# Side-chain preferences at a nanobody interface with gluconokinase

An arginine in one loop of gluconokinase met opposite charges at once in the starting complex, where a 121-residue nanobody placed both a glutamate and an arginine beside it. All structures were predicted, and the effect of each mutation on binding was computed rather than measured.

Target sequence: MIGYYVVMGVSGCGKSTVAEGMARKMRGTYIDGDDLHPQSNIDKMSAGEPLTDEDRWPWLDKVGETLGQGTPPRIIACSALKRAYRDRIIARAGVPVVFVHLHGSYEVLKDRMAKRDGHFMPTKLLDSQLETLEMPGADEPVVTLDIDQPPEDLIAQAVAAVGRMP

Starting nanobody: QVQLQESGGGLEQPGGSLRLSCATSGVNVWKSEVGWYRQAPGKQRELVATFPDPDFTYYADFVEGRFTISRDNAKNTVYLQMNGLRPEDTAVYYCHAARRGGLFGRGPDYWGQGTQVTVSS

Structure prediction before any mutation:
Amino acid sequence: MIGYYVVMGVSGCGKSTVAEGMARKMRGTYIDGDDLHPQSNIDKMSAGEPLTDEDRWPWLDKVGETLGQGTPPRIIACSALKRAYRDRIIARAGVPVVFVHLHGSYEVLKDRMAKRDGHFMPTKLLDSQLETLEMPGADEPVVTLDIDQPPEDLIAQAVAAVGRMP
Amino acid sequence: QVQLQESGGGLEQPGGSLRLSCATSGVNVWKSEVGWYRQAPGKQRELVATFPDPDFTYYADFVEGRFTISRDNAKNTVYLQMNGLRPEDTAVYYCHAARRGGLFGRGPDYWGQGTQVTVSS
Repeated sequence: MIGYYVVMGVSGCGKSTVAEGMARKMRGTYIDGDDLHPQSNIDKMSAGEPLTDEDRWPWLDKVGETLGQGTPPRIIACSALKRAYRDRIIARAGVPVVFVHLHGSYEVLKDRMAKRDGHFMPTKLLDSQLETLEMPGADEPVVTLDIDQPPEDLIAQAVAAVGRMP
Repeated sequence: QVQLQESGGGLEQPGGSLRLSCATSGVNVWKSEVGWYRQAPGKQRELVATFPDPDFTYYADFVEGRFTISRDNAKNTVYLQMNGLRPEDTAVYYCHAARRGGLFGRGPDYWGQGTQVTVSS
């Protein structure tokens, strides 16, 4: 299947790695959703201020527009943690969109973060990300993949899974 | 390749302020996990504040609203504004960066040489 995809998930789940790998295998275009923020968002985030949903709407519109404006396959890495964010992207893309949710259990995510340098990654950071995540419902165009596997296997699985989506 | 250079440390009185800077090269502060750790004598290195993603900030509990992390994407520089300094804040402060997006966590960690902050008791 040749289409339009968003690789989503919490911080540290591998969104960019998988999205880049998918684009390579599918001979498509990879886009980093973080590059699409308006300057006002960049200013807030640079000052260490959290974004509100109101701040996110223009960004999510740009994600959807950018996704739908080019030749497929197109893959955007974007956390897209809330249902409303995913709905906004779909509405603005104007084409069928499939989300690839990179999911790991709390223990897998905690273990992976802790092992990088043998030092600390605060569980409160992970907790905050998981608290924000609204797990995709059965009615959403989402495939969920387990990150507890080698990167190359996960990328191949992502490509195969999106090829099976209606 | 990747270089992180801290500055702005020094000696301060309790209640005083310091602003730490971390000039970076070889890493994009916008697309990387960047932040500040500290290590007091005889203690383990501990996280102070970080940008794990562009739209998230995290502060350790002991910060208690006294410090503010920020960055300047055009200068590729990360800052830590430290207010209300206490003797317990005395430590070497390290700039930290890691590339985002690895399936087994972030990429390799990069550290600066550190800058000494000393708050008189």

Residues are numbered sequentially along each chain, without an antibody numbering scheme. The target arginine was Arg116, and its nanobody neighbours were Glu33 and Arg106. Around them, CDR1 reached the target's helical Asp35, Ile42 and Met45, CDR2 stretched from Gly48 to Leu125, and CDR3 lay against Gly14, Thr17 and Pro151. Each variant was compared with the parent sequence, the best design up to that point, which was replaced only when a mutation improved on it.

## 1. D55S

The CDR2 mutation D55S left the modelled interface essentially unchanged. Aspartate had packed against the target's Met45 and Leu51 and formed a salt bridge with its Arg56. Serine kept only the Met45 contact, suggesting that the charge pair contributed little overall.

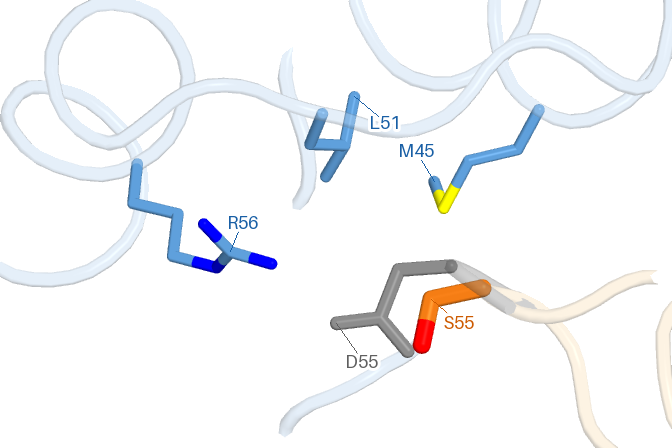
D55S beside Met45, Leu51 and Arg56, with the old side chain gray, the new one orange and target residues blue. These views use one predicted model apiece and draw its polar contacts as dashes; the description keeps to bonds found in a majority of the models.

## 2. G105D

With G105D in CDR3, the modelled interface held steady. Glycine had only grazed the target's Arg112 and Arg116, whereas aspartate rested on Thr17. The nanobody's Leu103 exchanged target Thr17 and Pro151 for Gly12, Arg112 and Met113, apparently an even trade.

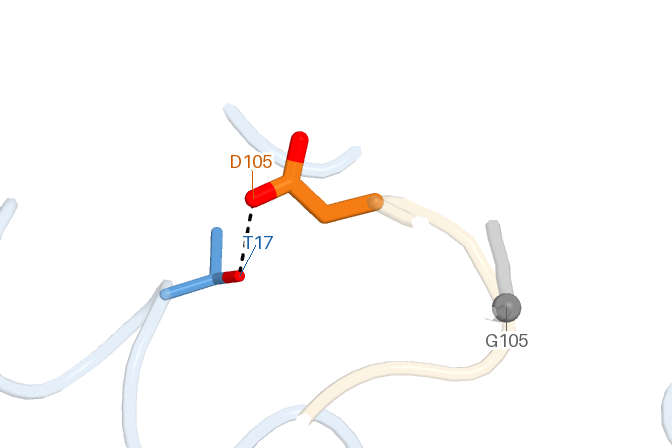
G105D near target Thr17, with the old binder superimposed on the new pose.

## 3. D109E

D109E, also in CDR3, made little difference to the modelled interface. Glutamate lost the packing that aspartate had made against the target's Asp117, and it still placed a negative charge near that acid.

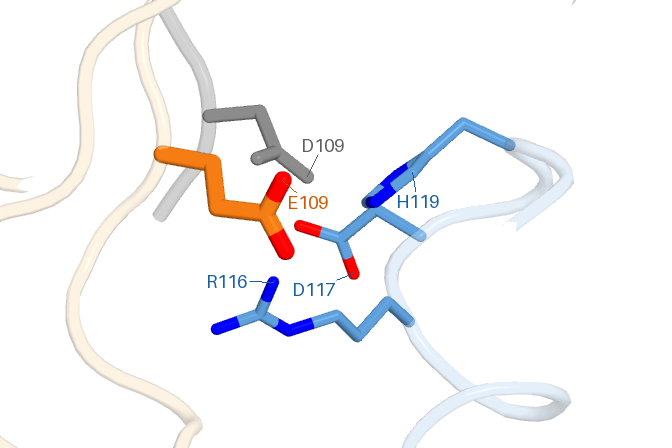
D109E with target Arg116, Asp117 and His119.

## 4. P52N

The modelled interface was about the same after P52N in CDR2. Asparagine preserved proline's packing on the target's Leu125 and added a hydrogen bond to Ser11. The loss of a hydrogen bond from framework Arg71 to the target's Met45 backbone may have offset this gain.

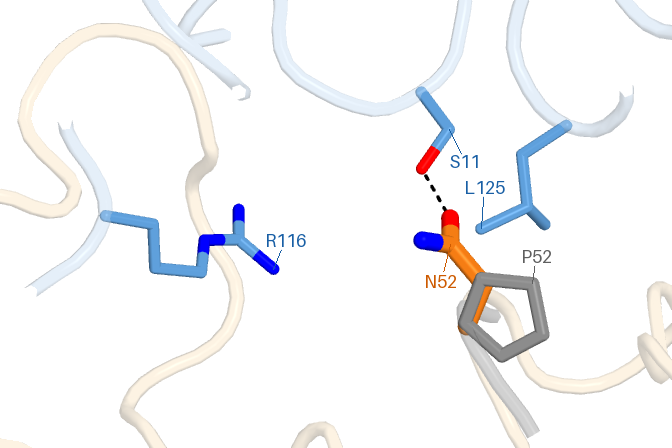
P52N with target Ser11, Arg116 and Leu125.

## 5. F51I

F51I in CDR2 had no appreciable effect on the modelled interface. Phenylalanine had lain against the target's Gly48, while isoleucine made no persistent target contact. Neighbouring contacts shifted, but the aromatic ring itself seemed dispensable.

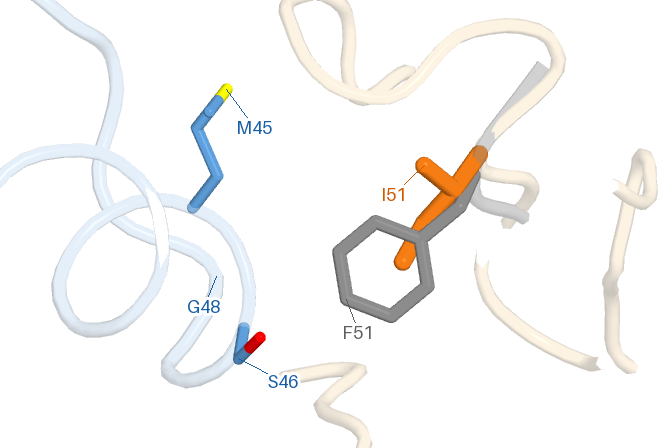
F51I with target Met45, Ser46 and Gly48.

## 6. Y58D

With Y58D in CDR2, the modelled interface improved. Tyrosine had packed on the target's Pro122 and Lys124, and aspartate instead formed a salt bridge with that lysine. The nanobody's Phe56 also settled against Lys124, and the Tyr59 backbone hydrogen-bonded to it. Complementary charge and a closer fit probably outweighed the packing lost here and at binder Pro54 and Phe104. This variant became the parent sequence.

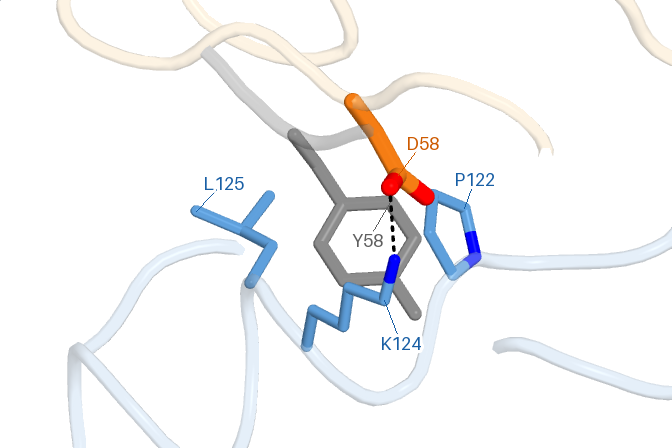
Y58D with target Pro122, Lys124 and Leu125.

## 7. D53E

D53E in CDR2 left the modelled interface level with that of the new parent sequence. Both acids hydrogen-bonded to the target's Ser11 and packed on Leu125. The longer glutamate added packing on Ser11 but approached the like-charged Asp34, effects that may have cancelled.

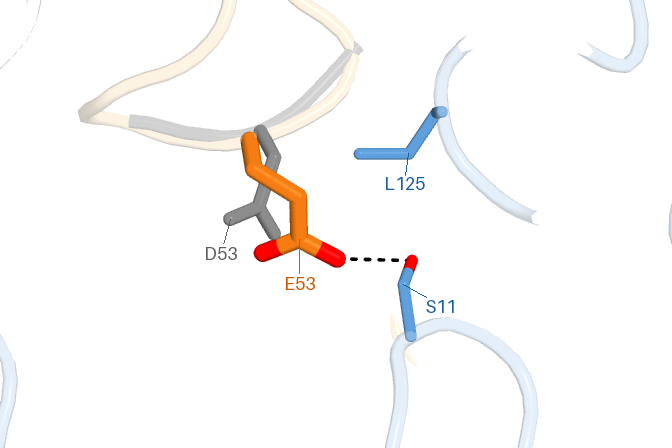
D53E with target Ser11 and Leu125.

## 8. D55N

Little changed in the modelled interface with D55N. The neutral amide retained packing on the target's Met45 and Leu51, along with a hydrogen bond to the Leu51 backbone. As with serine, losing the salt bridge to target Arg56 carried no evident cost.

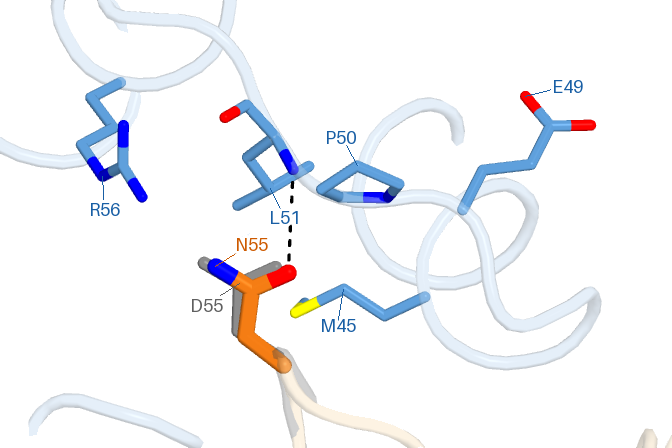
D55N with target Met45, Glu49, Pro50, Leu51 and Arg56.

## 9. D58K

The modelled interface deteriorated sharply with D58K. Aspartate had paired with the target's Lys124, but the lysine variant could not be placed reliably, so its contacts were unknown. Repulsion between the lysines was a plausible cause, consistent with neutral tyrosine falling between the acid and the base. Asp58 was retained.

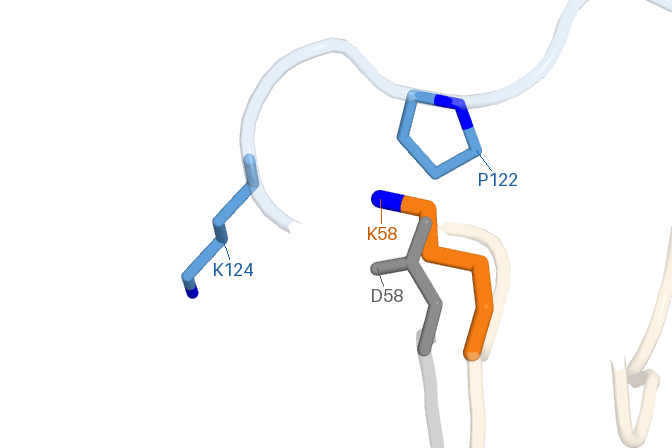
D58K with target Pro122 and Lys124.

## 10. D109P

D109P neither improved nor weakened the modelled interface appreciably. Proline removed the negative charge beside the target's Asp117 and only brushed that residue and His119. Any repulsion in the parent sequence was therefore probably mild.

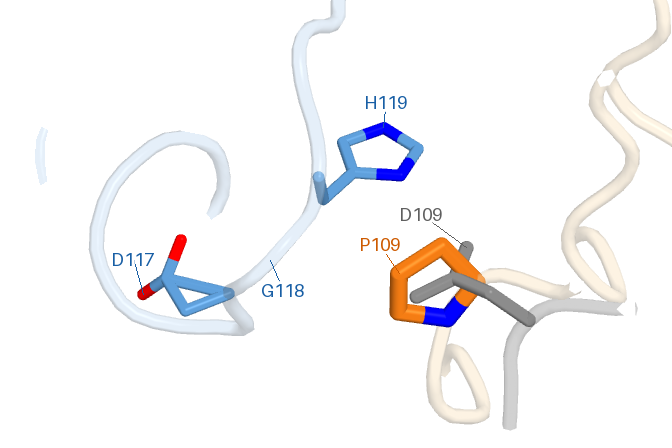
D109P with target Asp117, Gly118 and His119.

## 11. F104N

After F104N in CDR3, the modelled interface remained comparable. Phenylalanine had covered the target's Gly14, Thr17, Pro151 and Leu154, whereas the smaller, polar asparagine reached only Pro151. The contacts did not explain why this loss was tolerated.

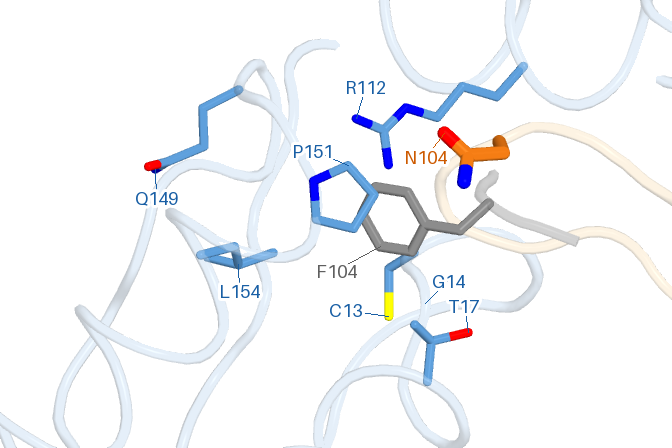
F104N among target residues including Gly14, Thr17, Pro151 and Leu154.

## 12. D55E

D55E produced no clear shift in the modelled interface. Glutamate kept the salt bridge to target Arg56 and the packing on Met45 and Leu51, but lost the hydrogen bond to the Leu51 backbone. Position 55 thus accepted polar side chains of differing length and charge.

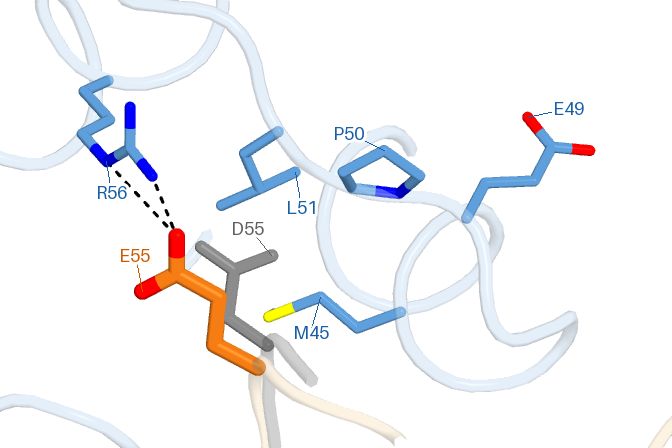
D55E with target Met45, Glu49, Pro50, Leu51 and Arg56.

## 13. G102Y

The modelled interface was indifferent to G102Y in CDR3. Glycine had skimmed the target's Gly12, and tyrosine made similarly marginal contact with Thr17. The large ring apparently found no surface to lie against.

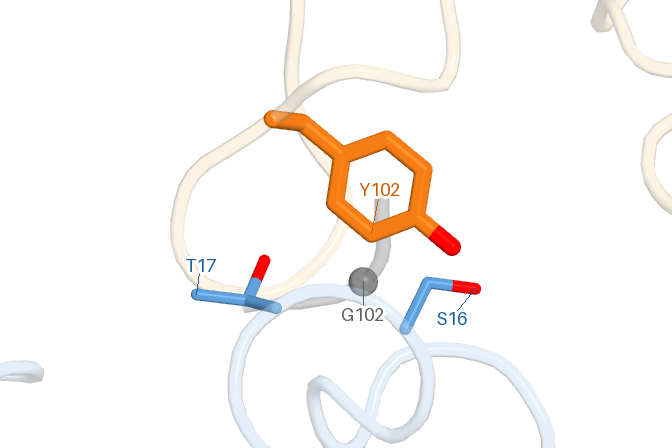
G102Y near target Ser16 and Thr17, with the old binder superimposed on the new pose.

## 14. F51S

F51S caused the modelled interface to deteriorate severely, and the parent sequence kept Phe51. Serine lost the contact with target Gly48, and the nanobody's Asp53, Phe56 and Thr57 shed packing while Pro54 and Asp58 gained contacts. Isoleucine had also lost Gly48 without penalty, albeit in the earlier parent sequence, so that contact was an unlikely explanation. Hydrophobic bulk at position 51 may instead have supported the shape of CDR2.

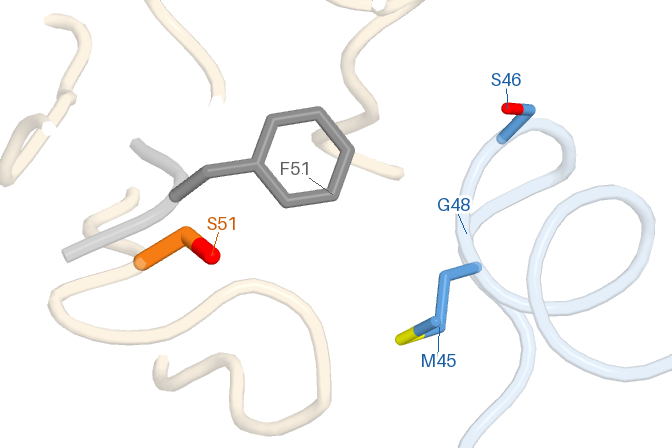
F51S with target Met45, Ser46 and Gly48.

## 15. L103Q

With L103Q in CDR3, the modelled interface stayed much as it was. Glutamine gave up leucine's packing on the target's Ile147 but kept the Arg112 contact and a backbone hydrogen bond to Gly12. Neither retained interaction requires a wholly nonpolar side chain, which may explain the tolerance.

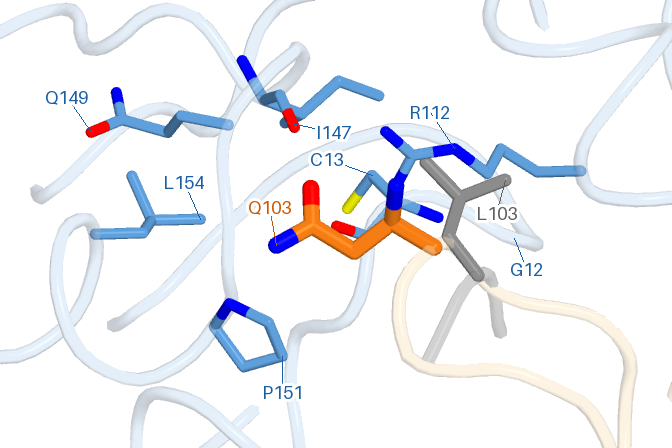
L103Q among target residues including Gly12, Arg112 and Ile147.

## 16. D109S

D109S had a negligible effect on the modelled interface. Serine removed the like charge near the target's Asp117 and made only glancing contact with it. Together with glutamate and proline, it suggested that position 109 was peripheral.

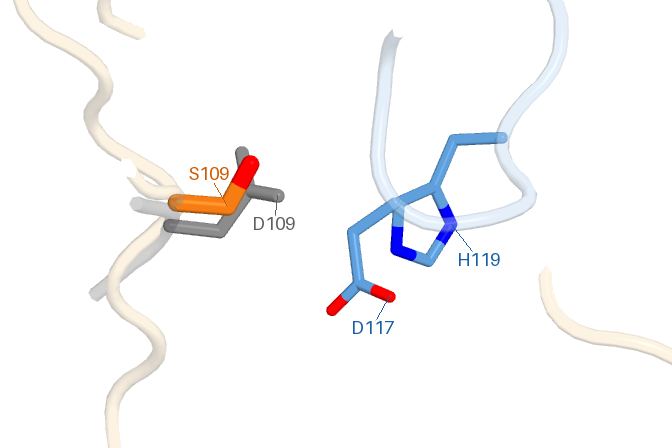
D109S with target Asp117 and His119.

## 17. F56L

F56L in CDR2 improved the modelled interface. Phenylalanine had packed on the target's Lys124 and Leu125, while leucine lay against Leu125 and Gln129. Binder Asp58 gained packing on Leu125, Pro54 regained target Asp34, and Arg100 added a salt bridge to target Asp32, although Asp53 and Asp55 lost contacts. The smaller, branched side chain may have fitted this helix better and let the loops settle. The variant, carrying Y58D and F56L, became the parent sequence.

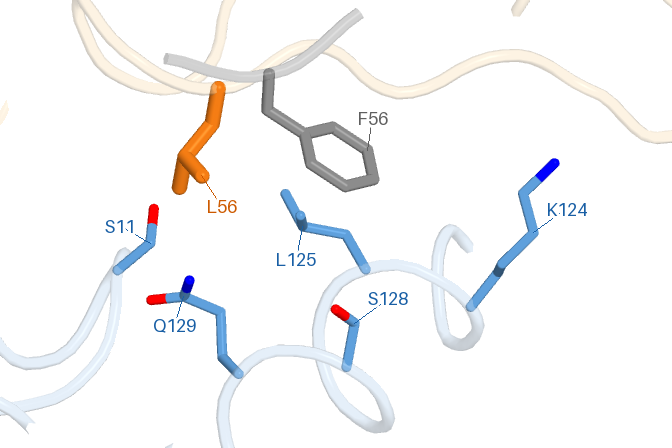
F56L with target Ser11, Lys124, Leu125, Ser128 and Gln129.

## 18. G107A

The modelled interface showed no real response to G107A in CDR3. Neither glycine nor alanine made lasting contact with the target, so the added methyl group presumably had nothing to engage.

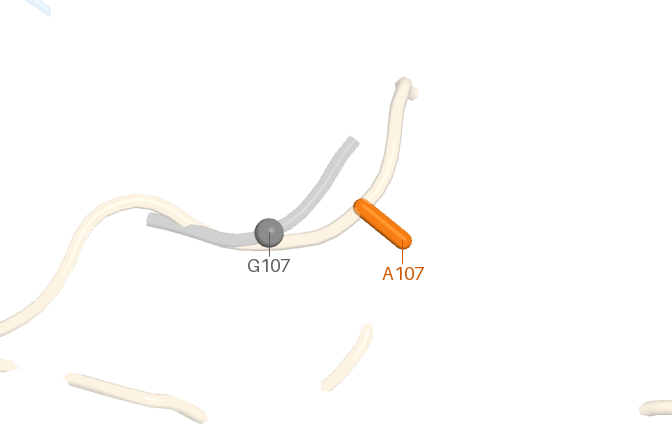
G107A, with no target residue close enough to be drawn.

## The preferred design and the demands of the site

The best design combined Y58D and F56L. Its interface was predicted with confidence and improved on that of the starting nanobody.

Final nanobody: QVQLQESGGGLEQPGGSLRLSCATSGVNVWKSEVGWYRQAPGKQRELVATFPDPDLTDYADFVEGRFTISRDNAKNTVYLQMNGLRPEDTAVYYCHAARRGGLFGRGPDYWGQGTQVTVSS

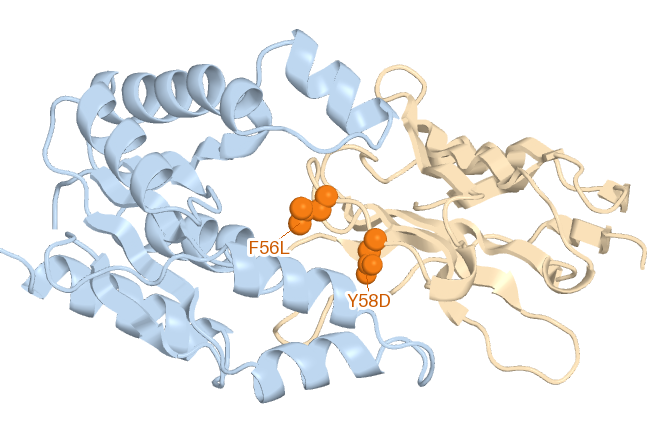
The final complex, with the target pale blue, the binder pale orange and the mutated side chains as orange spheres.

The predictions favored changes in CDR2 where it met the target's helical Lys124, Leu125 and Gln129. Leucine was preferred to phenylalanine at binder position 56, and aspartate to tyrosine at 58. In the final model Asp58 packed on Leu125 and framework Asp61 held the salt bridge to Lys124, so the benefit may have reflected local charge and fit more than one fixed ion pair. Position 51 appeared to need a bulky hydrophobic residue, either phenylalanine or isoleucine.

Other prominent contacts were never varied, so their importance remained an inference. The nanobody's Trp30 covered target Ile42 and Met45, its Lys31 and Arg100 paired with the acidic cluster of Asp32, Asp34 and Asp35, and its Glu33 bridged to Arg116. Binder positions 52, 53, 55, 102 to 105, 107 and 109 tolerated the substitutions tried, without predicted gain.

Overall, the predictions favored a binder with an acid near the target's Lys124, a compact aliphatic side chain against Leu125 and hydrophobic support within CDR2. They argued against a positive charge at position 58 and a small polar residue at position 51.